Side-chain replacements in a minibinder against a cupin barrel protein

The target is a Cupin 2 conserved barrel domain-containing protein from Bacteroidota, possibly represented here by a single domain. The site combines a helix near its C-terminus with neighbouring loops rich in acidic residues. Nothing here was measured: every structure and outcome is a computed prediction.

Target sequence: MIETYYHDKEGYNPFLIREGWQVAQLNHVAKHGLADIDQIEVHRATDEVFILFKGEAVLIAAKPDDKDVHFECVKMKPGVTYNIPAGTWHNIAMDPEVEIIIVEKSDTHKQDCAYLDLTPLQRNRLYAIIEDVLK

Starting binder, 87 residues: GYKSREEAKEALKKQKNEVMRIGARLKRLIYAYNDVLEILIAEGGGNPDQKALQALLAKRKKAVGAQAKKLKAETKDYNANVAAFNQ

In silico complex, binder last:
Amino acid sequence: MIETYYHDKEGYNPFLIREGWQVAQLNHVAKHGLADIDQIEVHRATDEVFILFKGEAVLIAAKPDDKDVHFECVKMKPGVTYNIPAGTWHNIAMDPEVEIIIVEKSDTHKQDCAYLDLTPLQRNRLYAIIEDVLK
Amino acid sequence: GYKSREEAKEALKKQKNEVMRIGARLKRLIYAYNDVLEILIAEGGGNPDQKALQALLAKRKKAVGAQAKKLKAETKDYNANVAAFNQ
Repeated sequence: MIETYYHDKEGYNPFLIREGWQVAQLNHVAKHGLADIDQIEVHRATDEVFILFKGEAVLIAAKPDDKDVHFECVKMKPGVTYNIPAGTWHNIAMDPEVEIIIVEKSDTHKQDCAYLDLTPLQRNRLYAIIEDVLK
Repeated sequence: GYKSREEAKEALKKQKNEVMRIGARLKRLIYAYNDVLEILIAEGGGNPDQKALQALLAKRKKAVGAQAKKLKAETKDYNANVAAFNQ
């Protein structure tokens, strides 16, 4: 028997959860807009796989240190599998029509998320890099 | 008919998304401009990269201006199309 899943609302929906793994769909929401990233996050116990279906999205990897944040960004290509290894700070910026599939370990690691707010200077630097990869 | 109205709604949705994309890029270009400006303010005139940074700042200022004009024009066109659809 074949099961089907699709998320047609904004935001994140982990619509398929199994022992040890889950699949979610992330659609555009204001906090993930291409100009609206002001935070990075990290999962220490799971890799996070991102697959873009349509639209334009930028996957952001970050390395914070004592005084600064180093960013690496990629303009995602539809159908390409991107993996963010466990312990890598990241975020994703997306246009309004974007749909993304996320694969990661299931909720058995519930407290596995930390957040860091970007300062205005770090945000400005992030967006200089994002413009370079989108041109 | 139904197809015609549904096609018009889909076209307006695509146009709205494009206007949002243009606006988001304007914000990103402003952030990128501010990134260079803050480097120039912090480092002053003795920086060996001063000329290159000033040239980059001017380029980014032009890009901001051009994108702002584009946003204004595309927003006006979208608003006109919404008004026509609602008649």

The binder's first helix lies across the site. Its Met20, Arg21 and Lys27 meet the target's loops, Arg28 bridges loop and helix, and Arg25, Leu29, Tyr31, Ala32, Asp35 and Glu38 line the target's helix. Each trial alters the baseline, meaning the best design so far. Replaced residues always belong to the binder, and the partners they touch belong to the target.

The first trial combines Asp35 to Thr with Arg60 to Glu. Asp35 rests against the target's Asn124, Arg125 and Ala128, while Arg60, on the binder's second helix, grazes Ala128 and Asp132. The variant is predicted to bind worse. The binder shifts, Thr35 touches Leu121 instead, and Glu60 has no lasting partner. The binder's Arg28 and Leu29 also lose their packing against Glu131. An acid near the target's Asp132 may be unwelcome, but either replacement could be responsible.

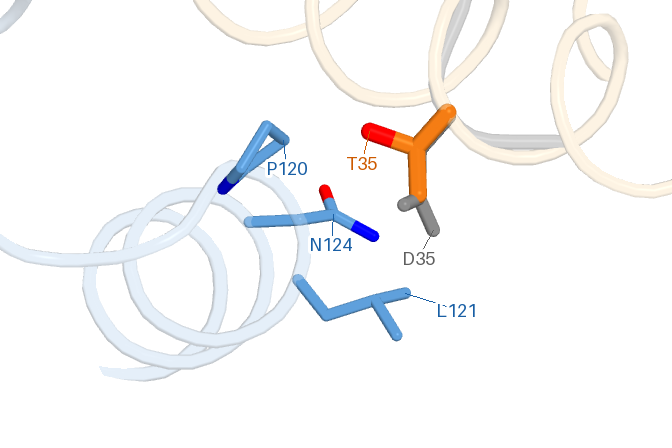
Asp35 to Thr beside the target's Pro120, Leu121 and Asn124, with the old side chain gray, the new one orange and target residues blue. Here and below, any dashes link polar atoms that lie close in one sampled model; only those that persist from model to model count as bonds in the text.

The second trial changes Ala32, which sits against the target's Ala128, to Met. The result is inferior by the score. Met32 reaches Tyr127 as well as Ala128, but the binder's Arg28 trades packing on Glu131 for Ile130, Leu29 leaves Glu131, and Asp35 leaves Arg125. In this setting, the extra nonpolar contact apparently does not repay the disturbance around it.

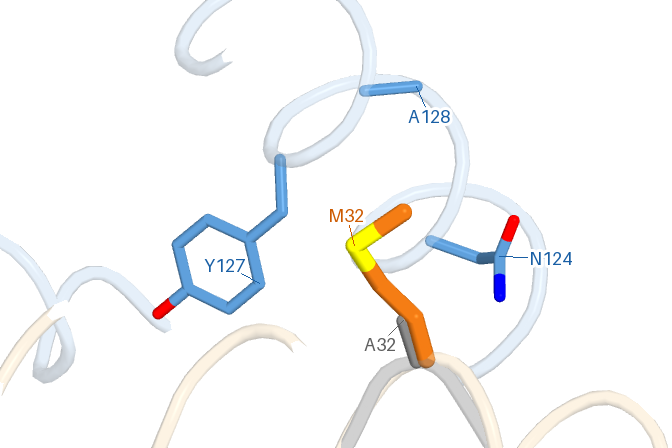
Ala32 to Met, with the target's Asn124, Tyr127 and Ala128.

The third trial takes the same Ala32, facing Ala128, to Tyr. This makes a poorer predicted binder. Tyr32 touches the target's Ala35 and Tyr127 and hydrogen-bonds to Glu131, but the binder adopts a different pose. A rigid ring probably cannot fit where the methyl group sat, so its contacts come at the price of the original arrangement.

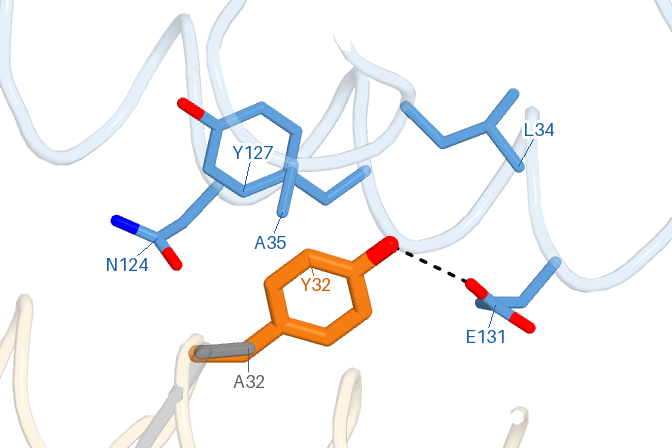
Ala32 to Tyr, with the target's Leu34, Ala35, Asn124, Tyr127 and Glu131.

In the fourth trial, Arg60, in light contact with the target's Ala128 and Asp132, becomes Tyr. The replacement is predicted to be very damaging, and the binder can no longer be placed reliably. So faint an original contact does not explain so large a loss.

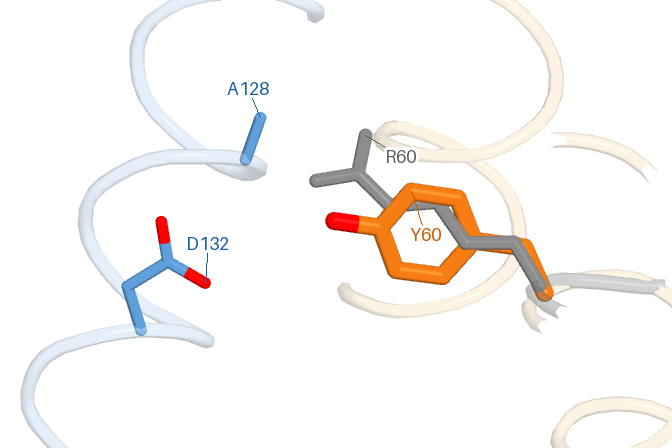
Arg60 to Tyr near the target's Ala128 and Asp132.

The fifth trial is Arg60 to Lys, which keeps a positive charge near Ala128 and Asp132. It is predicted to bind far worse, again without a dependable pose. Charge alone is evidently insufficient. Arginine's reach or its broad hydrogen-bonding group may matter, though the contacts do not show how.

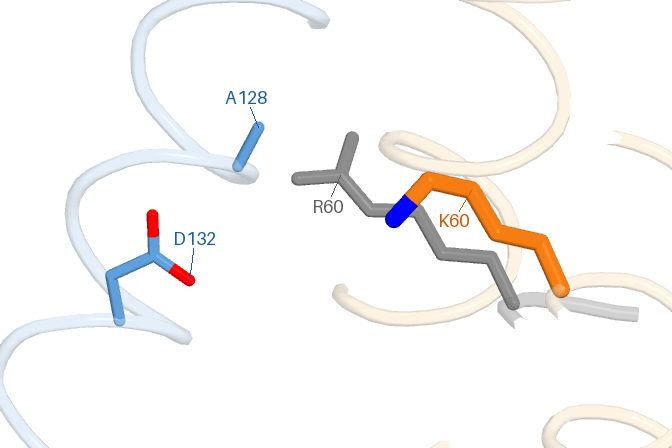
Arg60 to Lys near the target's Ala128 and Asp132.

The sixth trial pairs Met20 to Gln with Tyr31 to Glu. Met20 lies against the target's Pro96, and Tyr31 against Arg123 and Tyr127. Together the replacements are predicted to be severely harmful, and no credible complex emerges. Both exchange a good packing surface for a more polar group, a plausible cause that cannot be assigned to either alone.

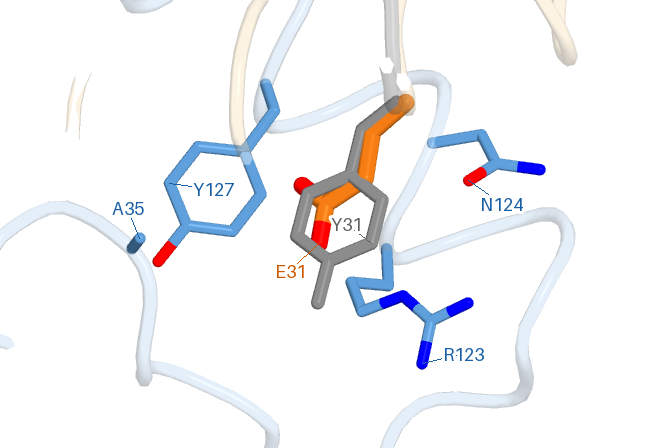
Tyr31 to Glu, with the target's Ala35, Arg123, Asn124 and Tyr127.

The seventh trial makes Asn34 to Ser and Asp35 to Tyr. Asn34 only brushes the target's Asn124, whereas Asp35 contacts Asn124, Arg125 and Ala128. The pair is predicted to be advantageous, and both enter the baseline. Ser34 remains peripheral, while Tyr35 covers Leu121, Asn124 and Arg125. An aromatic ring suits the leucine and the hydrocarbon part of the arginine, making it the likelier contributor, although this trial does not separate the two.

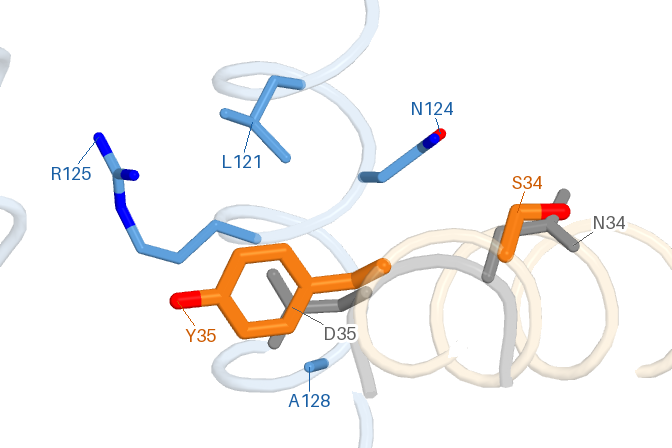
Asp35 to Tyr and Asn34 to Ser, with the target's Leu121, Asn124, Arg125 and Ala128.

The eighth trial makes Ser34 to Asn and Thr75 to Ile. Ser34 skims the target's Asn124, and Thr75, on the second helix, has no regular partner. The changes are predicted to be harmless but bring no gain, so neither is kept. The contacts at both positions stay as they were. Since the earlier improvement survives without Ser34, it probably comes from Tyr35.

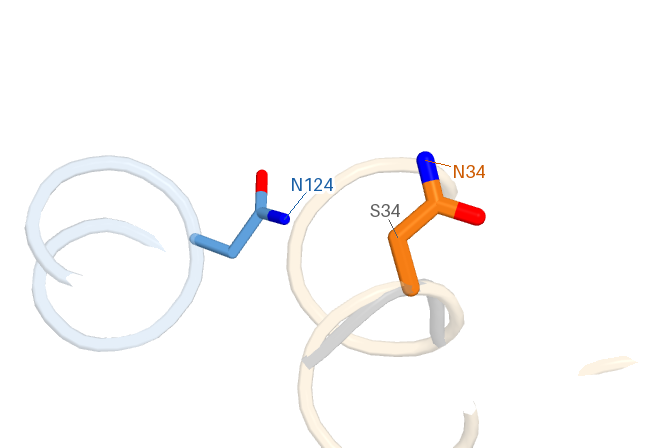
Ser34 to Asn beside the target's Asn124.

The ninth trial is Tyr31 to Ile. In the current baseline, this tyrosine lies against the target's Arg123, Asn124 and Tyr127. The variant is a much poorer predicted binder and has no trustworthy pose. Hydrophobicity alone seems inadequate here: a short, branched side chain probably cannot span these residues as the flat ring does.

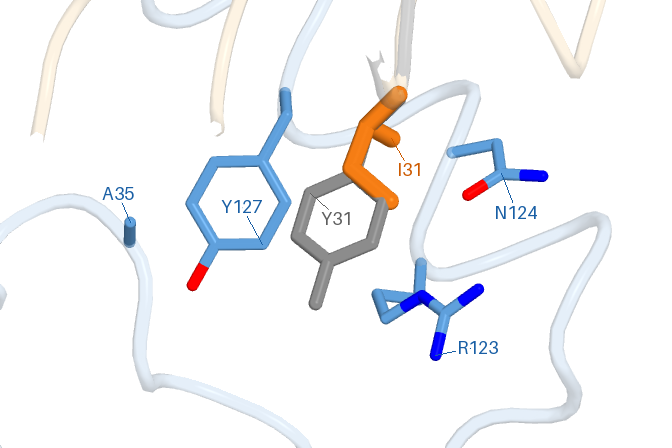
Tyr31 to Ile, with the target's Ala35, Arg123, Asn124 and Tyr127.

The tenth trial joins Ala24 to Leu with Arg25 to Gln. Ala24 just reaches the target's Ala35, and Arg25 packs against Glu131 and forms a salt bridge with it. The combination is predicted to be tolerated, scoring about the same, and the baseline stays. Leu24 makes fuller contact with Ala35, while Gln25 holds Glu131 by a hydrogen bond. Added packing may offset the lost charge pair, or both effects may be small.

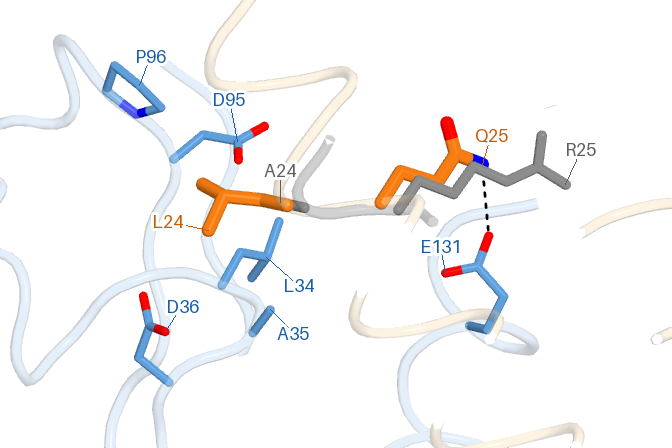
Ala24 to Leu and Arg25 to Gln, with the target's Leu34, Ala35, Asp36, Asp95, Pro96 and Glu131.

The eleventh trial changes Ala24, at the fringe of the target's Ala35, to Ser. This design is superior by the score and becomes the baseline. Ser24 lightly touches Leu34, Ala35 and Asp95. A small hydroxyl could suit the exposed polar groups of these loops, though such slight contacts leave the reason uncertain.

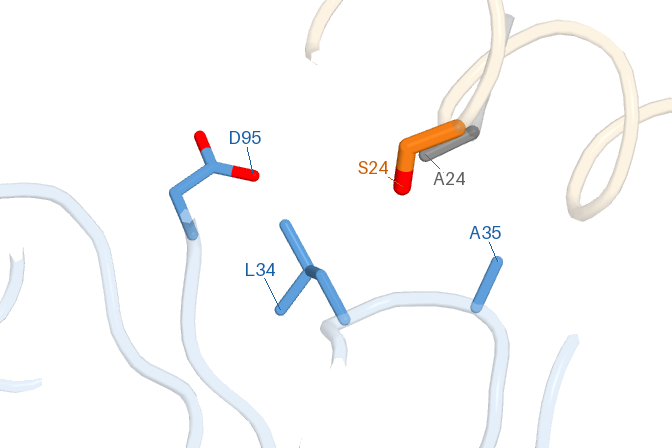
Ala24 to Ser, with the target's Leu34, Ala35 and Asp95.

The twelfth trial combines Arg28 to Trp and Glu38 to Val. Arg28 nestles among the target's Leu34, Ala35 and Tyr127 and forms a salt bridge with Glu131. Glu38 touches Leu121 and hydrogen-bonds to Asn124. Binding is predicted to be far worse, with no convincing placement. Neither new residue can reproduce the old polar interaction, and tryptophan may be too wide for the arginine's niche, but the individual costs are unknown.

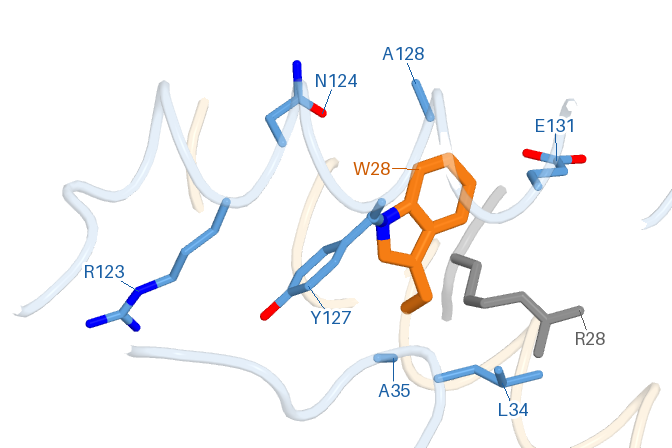
Arg28 to Trp, with the target's Leu34, Ala35, Arg123, Asn124, Tyr127, Ala128 and Glu131.

The thirteenth trial makes Leu29 to His and Tyr35 to Gln. Leu29 is now only marginally in contact with the target's Glu131, while Tyr35 covers Leu121, Asn124 and Arg125. These replacements are predicted to be highly damaging and leave the pose unresolved. Losing the ring is the more obvious explanation, but the histidine may contribute.

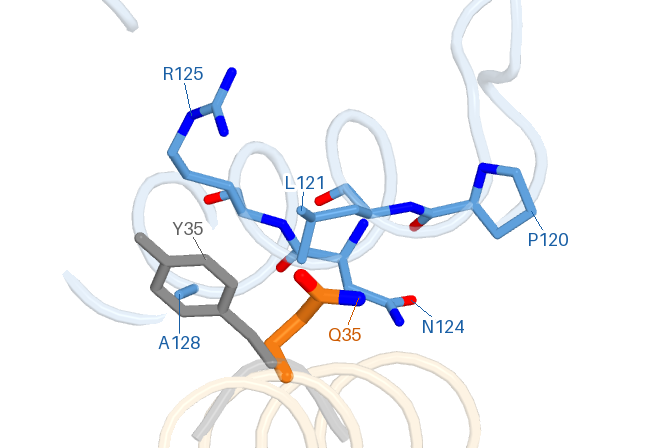
Tyr35 to Gln, with the target's Pro120, Leu121, Asn124, Arg125 and Ala128.

The fourteenth trial pairs Tyr35 to Gly with Ala58 to Glu. Tyr35 has the same three partners, and Ala58, on the second helix, has no consistent one. The variant is greatly inferior by the score. Gly35 retains only a trace of contact with Asn124, Glu58 finds no partner, and the binder's Arg28 packs against Ile130 instead of Glu131. Glycine both strips away the packing surface and tends to destabilize helices, so it is the main suspect.

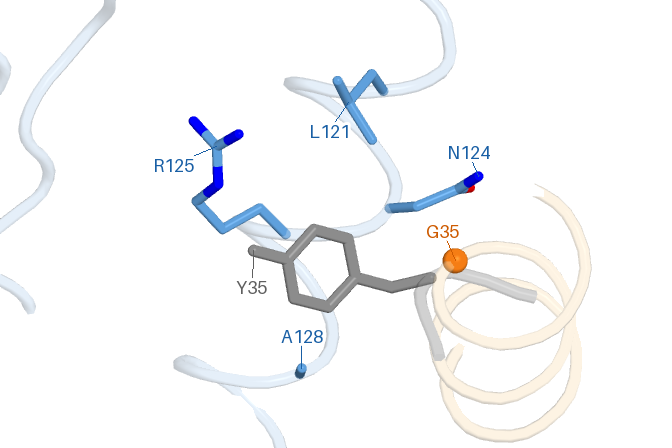
Tyr35 to Gly, with the target's Leu121, Asn124, Arg125 and Ala128.

The fifteenth trial is Leu29 to Phe together with Tyr31 to Lys. Leu29 grazes the target's Glu131, and Tyr31 spans Arg123, Asn124 and Tyr127. The outcome is a far poorer predicted binder. It sits in a different pose, with Phe29 brushing Tyr127 and Lys31 touching the target's Ala35 and forming a salt bridge with Asp36. That charge pair does not rescue it. The result fits a need for the ring at position 31, though Phe29 may share the blame.

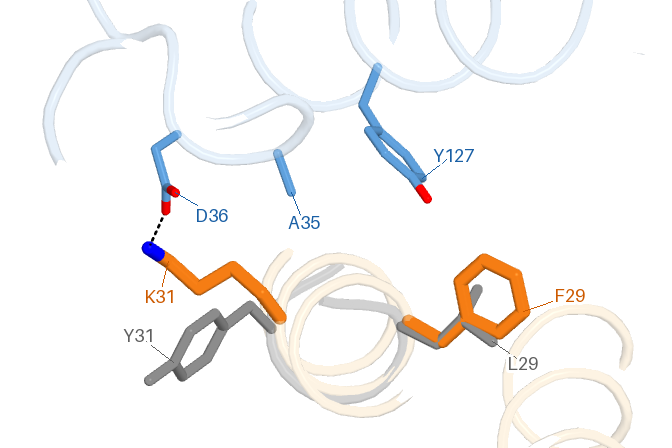
Tyr31 to Lys and Leu29 to Phe, with the target's Ala35, Asp36 and Tyr127.

The sixteenth trial makes Tyr35 to Asp and Glu38 to Phe. Both original residues touch the target's Leu121 and Asn124, and Tyr35 also reaches Arg125. The pair is predicted to be very harmful. Asp35 forms a salt bridge with Arg125 but misses Leu121, while Phe38 keeps Leu121 but lacks the hydrogen bond to Asn124. The binder's Arg28 also loses its packing against Glu131. A ring one helical turn away apparently cannot make up for what these two residues supplied.

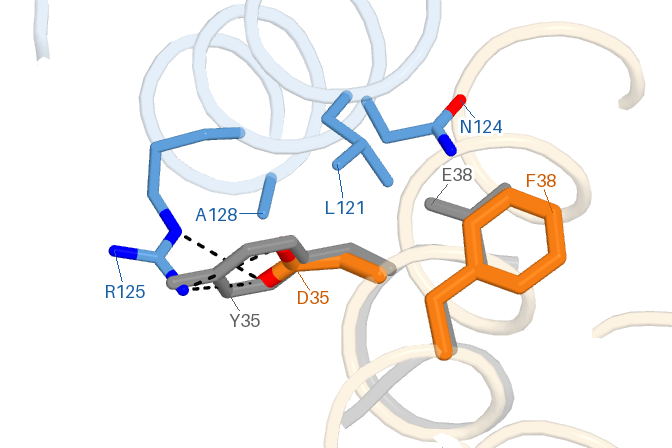
Tyr35 to Asp and Glu38 to Phe, with the target's Leu121, Asn124, Arg125 and Ala128.

The seventeenth trial combines Ala32 to Met and Ser34 to Asn. Ala32 rests on the target's Ala128, and Ser34 skims Asn124. This variant is predicted to bind better, and both replacements are kept. Met32 covers Tyr127 and Ala128, while Asn34 makes no steady contact. Nearby, the binder's Arg28 shifts its packing from Glu131 to Ile130, Tyr35 trades Arg125 for Pro120, Tyr31 leaves Asn124, and Arg60 gains a hydrogen bond to Asn124. Methionine is the probable contributor, although it is not isolated here. The same Met32 and Asn34 fared worse in the second trial, which lacked Ser24 and Tyr35, suggesting that those residues change how well methionine is accommodated.

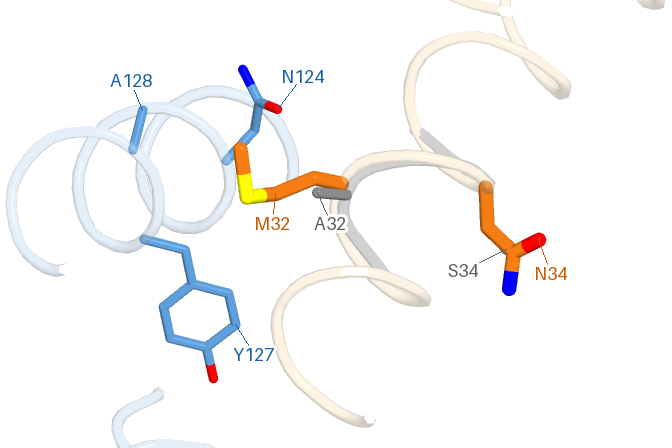
Ala32 to Met and Ser34 to Asn, with the target's Asn124, Tyr127 and Ala128.

That design is the best overall. It is predicted to bind far better than the start, with a confidently modelled interface. Position 34 has returned to its original residue, leaving Ala24 to Ser, Ala32 to Met and Asp35 to Tyr as the net changes.

Final binder: GYKSREEAKEALKKQKNEVMRIGSRLKRLIYMYNYVLEILIAEGGGNPDQKALQALLAKRKKAVGAQAKKLKAETKDYNANVAAFNQ

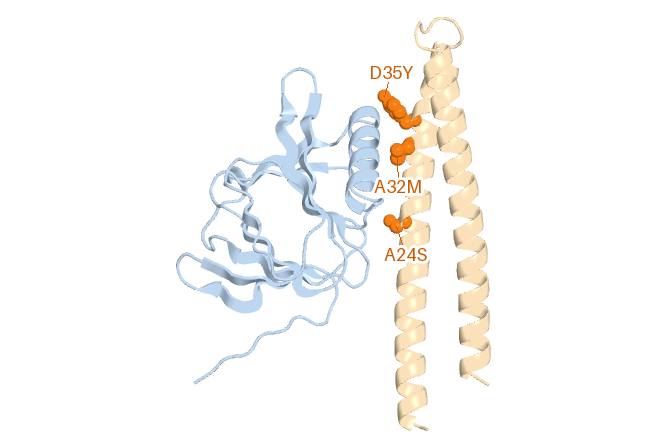
The final complex, with the target pale blue, the binder pale orange and side chains that differ from the start as orange spheres.

Along the target's helix, the predictions favor broad packing surfaces. The binder's Tyr31 lies against Arg123 and Tyr127, and its Tyr35 against Pro120, Leu121 and Asn124. Between them, flexible Met32 covers Tyr127 and Ala128, but is favored only in the design that also carries Ser24 and Tyr35.

Around the target's acidic residues, the favored design keeps positive side chains: Arg21 for Asp95 and Glu97, Lys27 for Asp36, and Arg25 and Arg28 for Glu131. Of these, Arg21 and Lys27 are untested, and Arg25 can give way to Gln, at least alongside Leu24. The binder's Met20 covers Pro96, and its small, polar Ser24 hydrogen-bonds to the backbone of the target's Ala35 in the final model. Arginine is preferred at binder position 60, even over lysine, while position 34 appears to accept either Ser or Asn.

The predictions argue against removing the tyrosine at binder position 31 or 35, placing a rigid ring at 32, or giving up Arg28 and Glu38 together. They also give no reason to trade aromatic packing for a new salt bridge, or to accept extra contacts that force the binder into a different pose.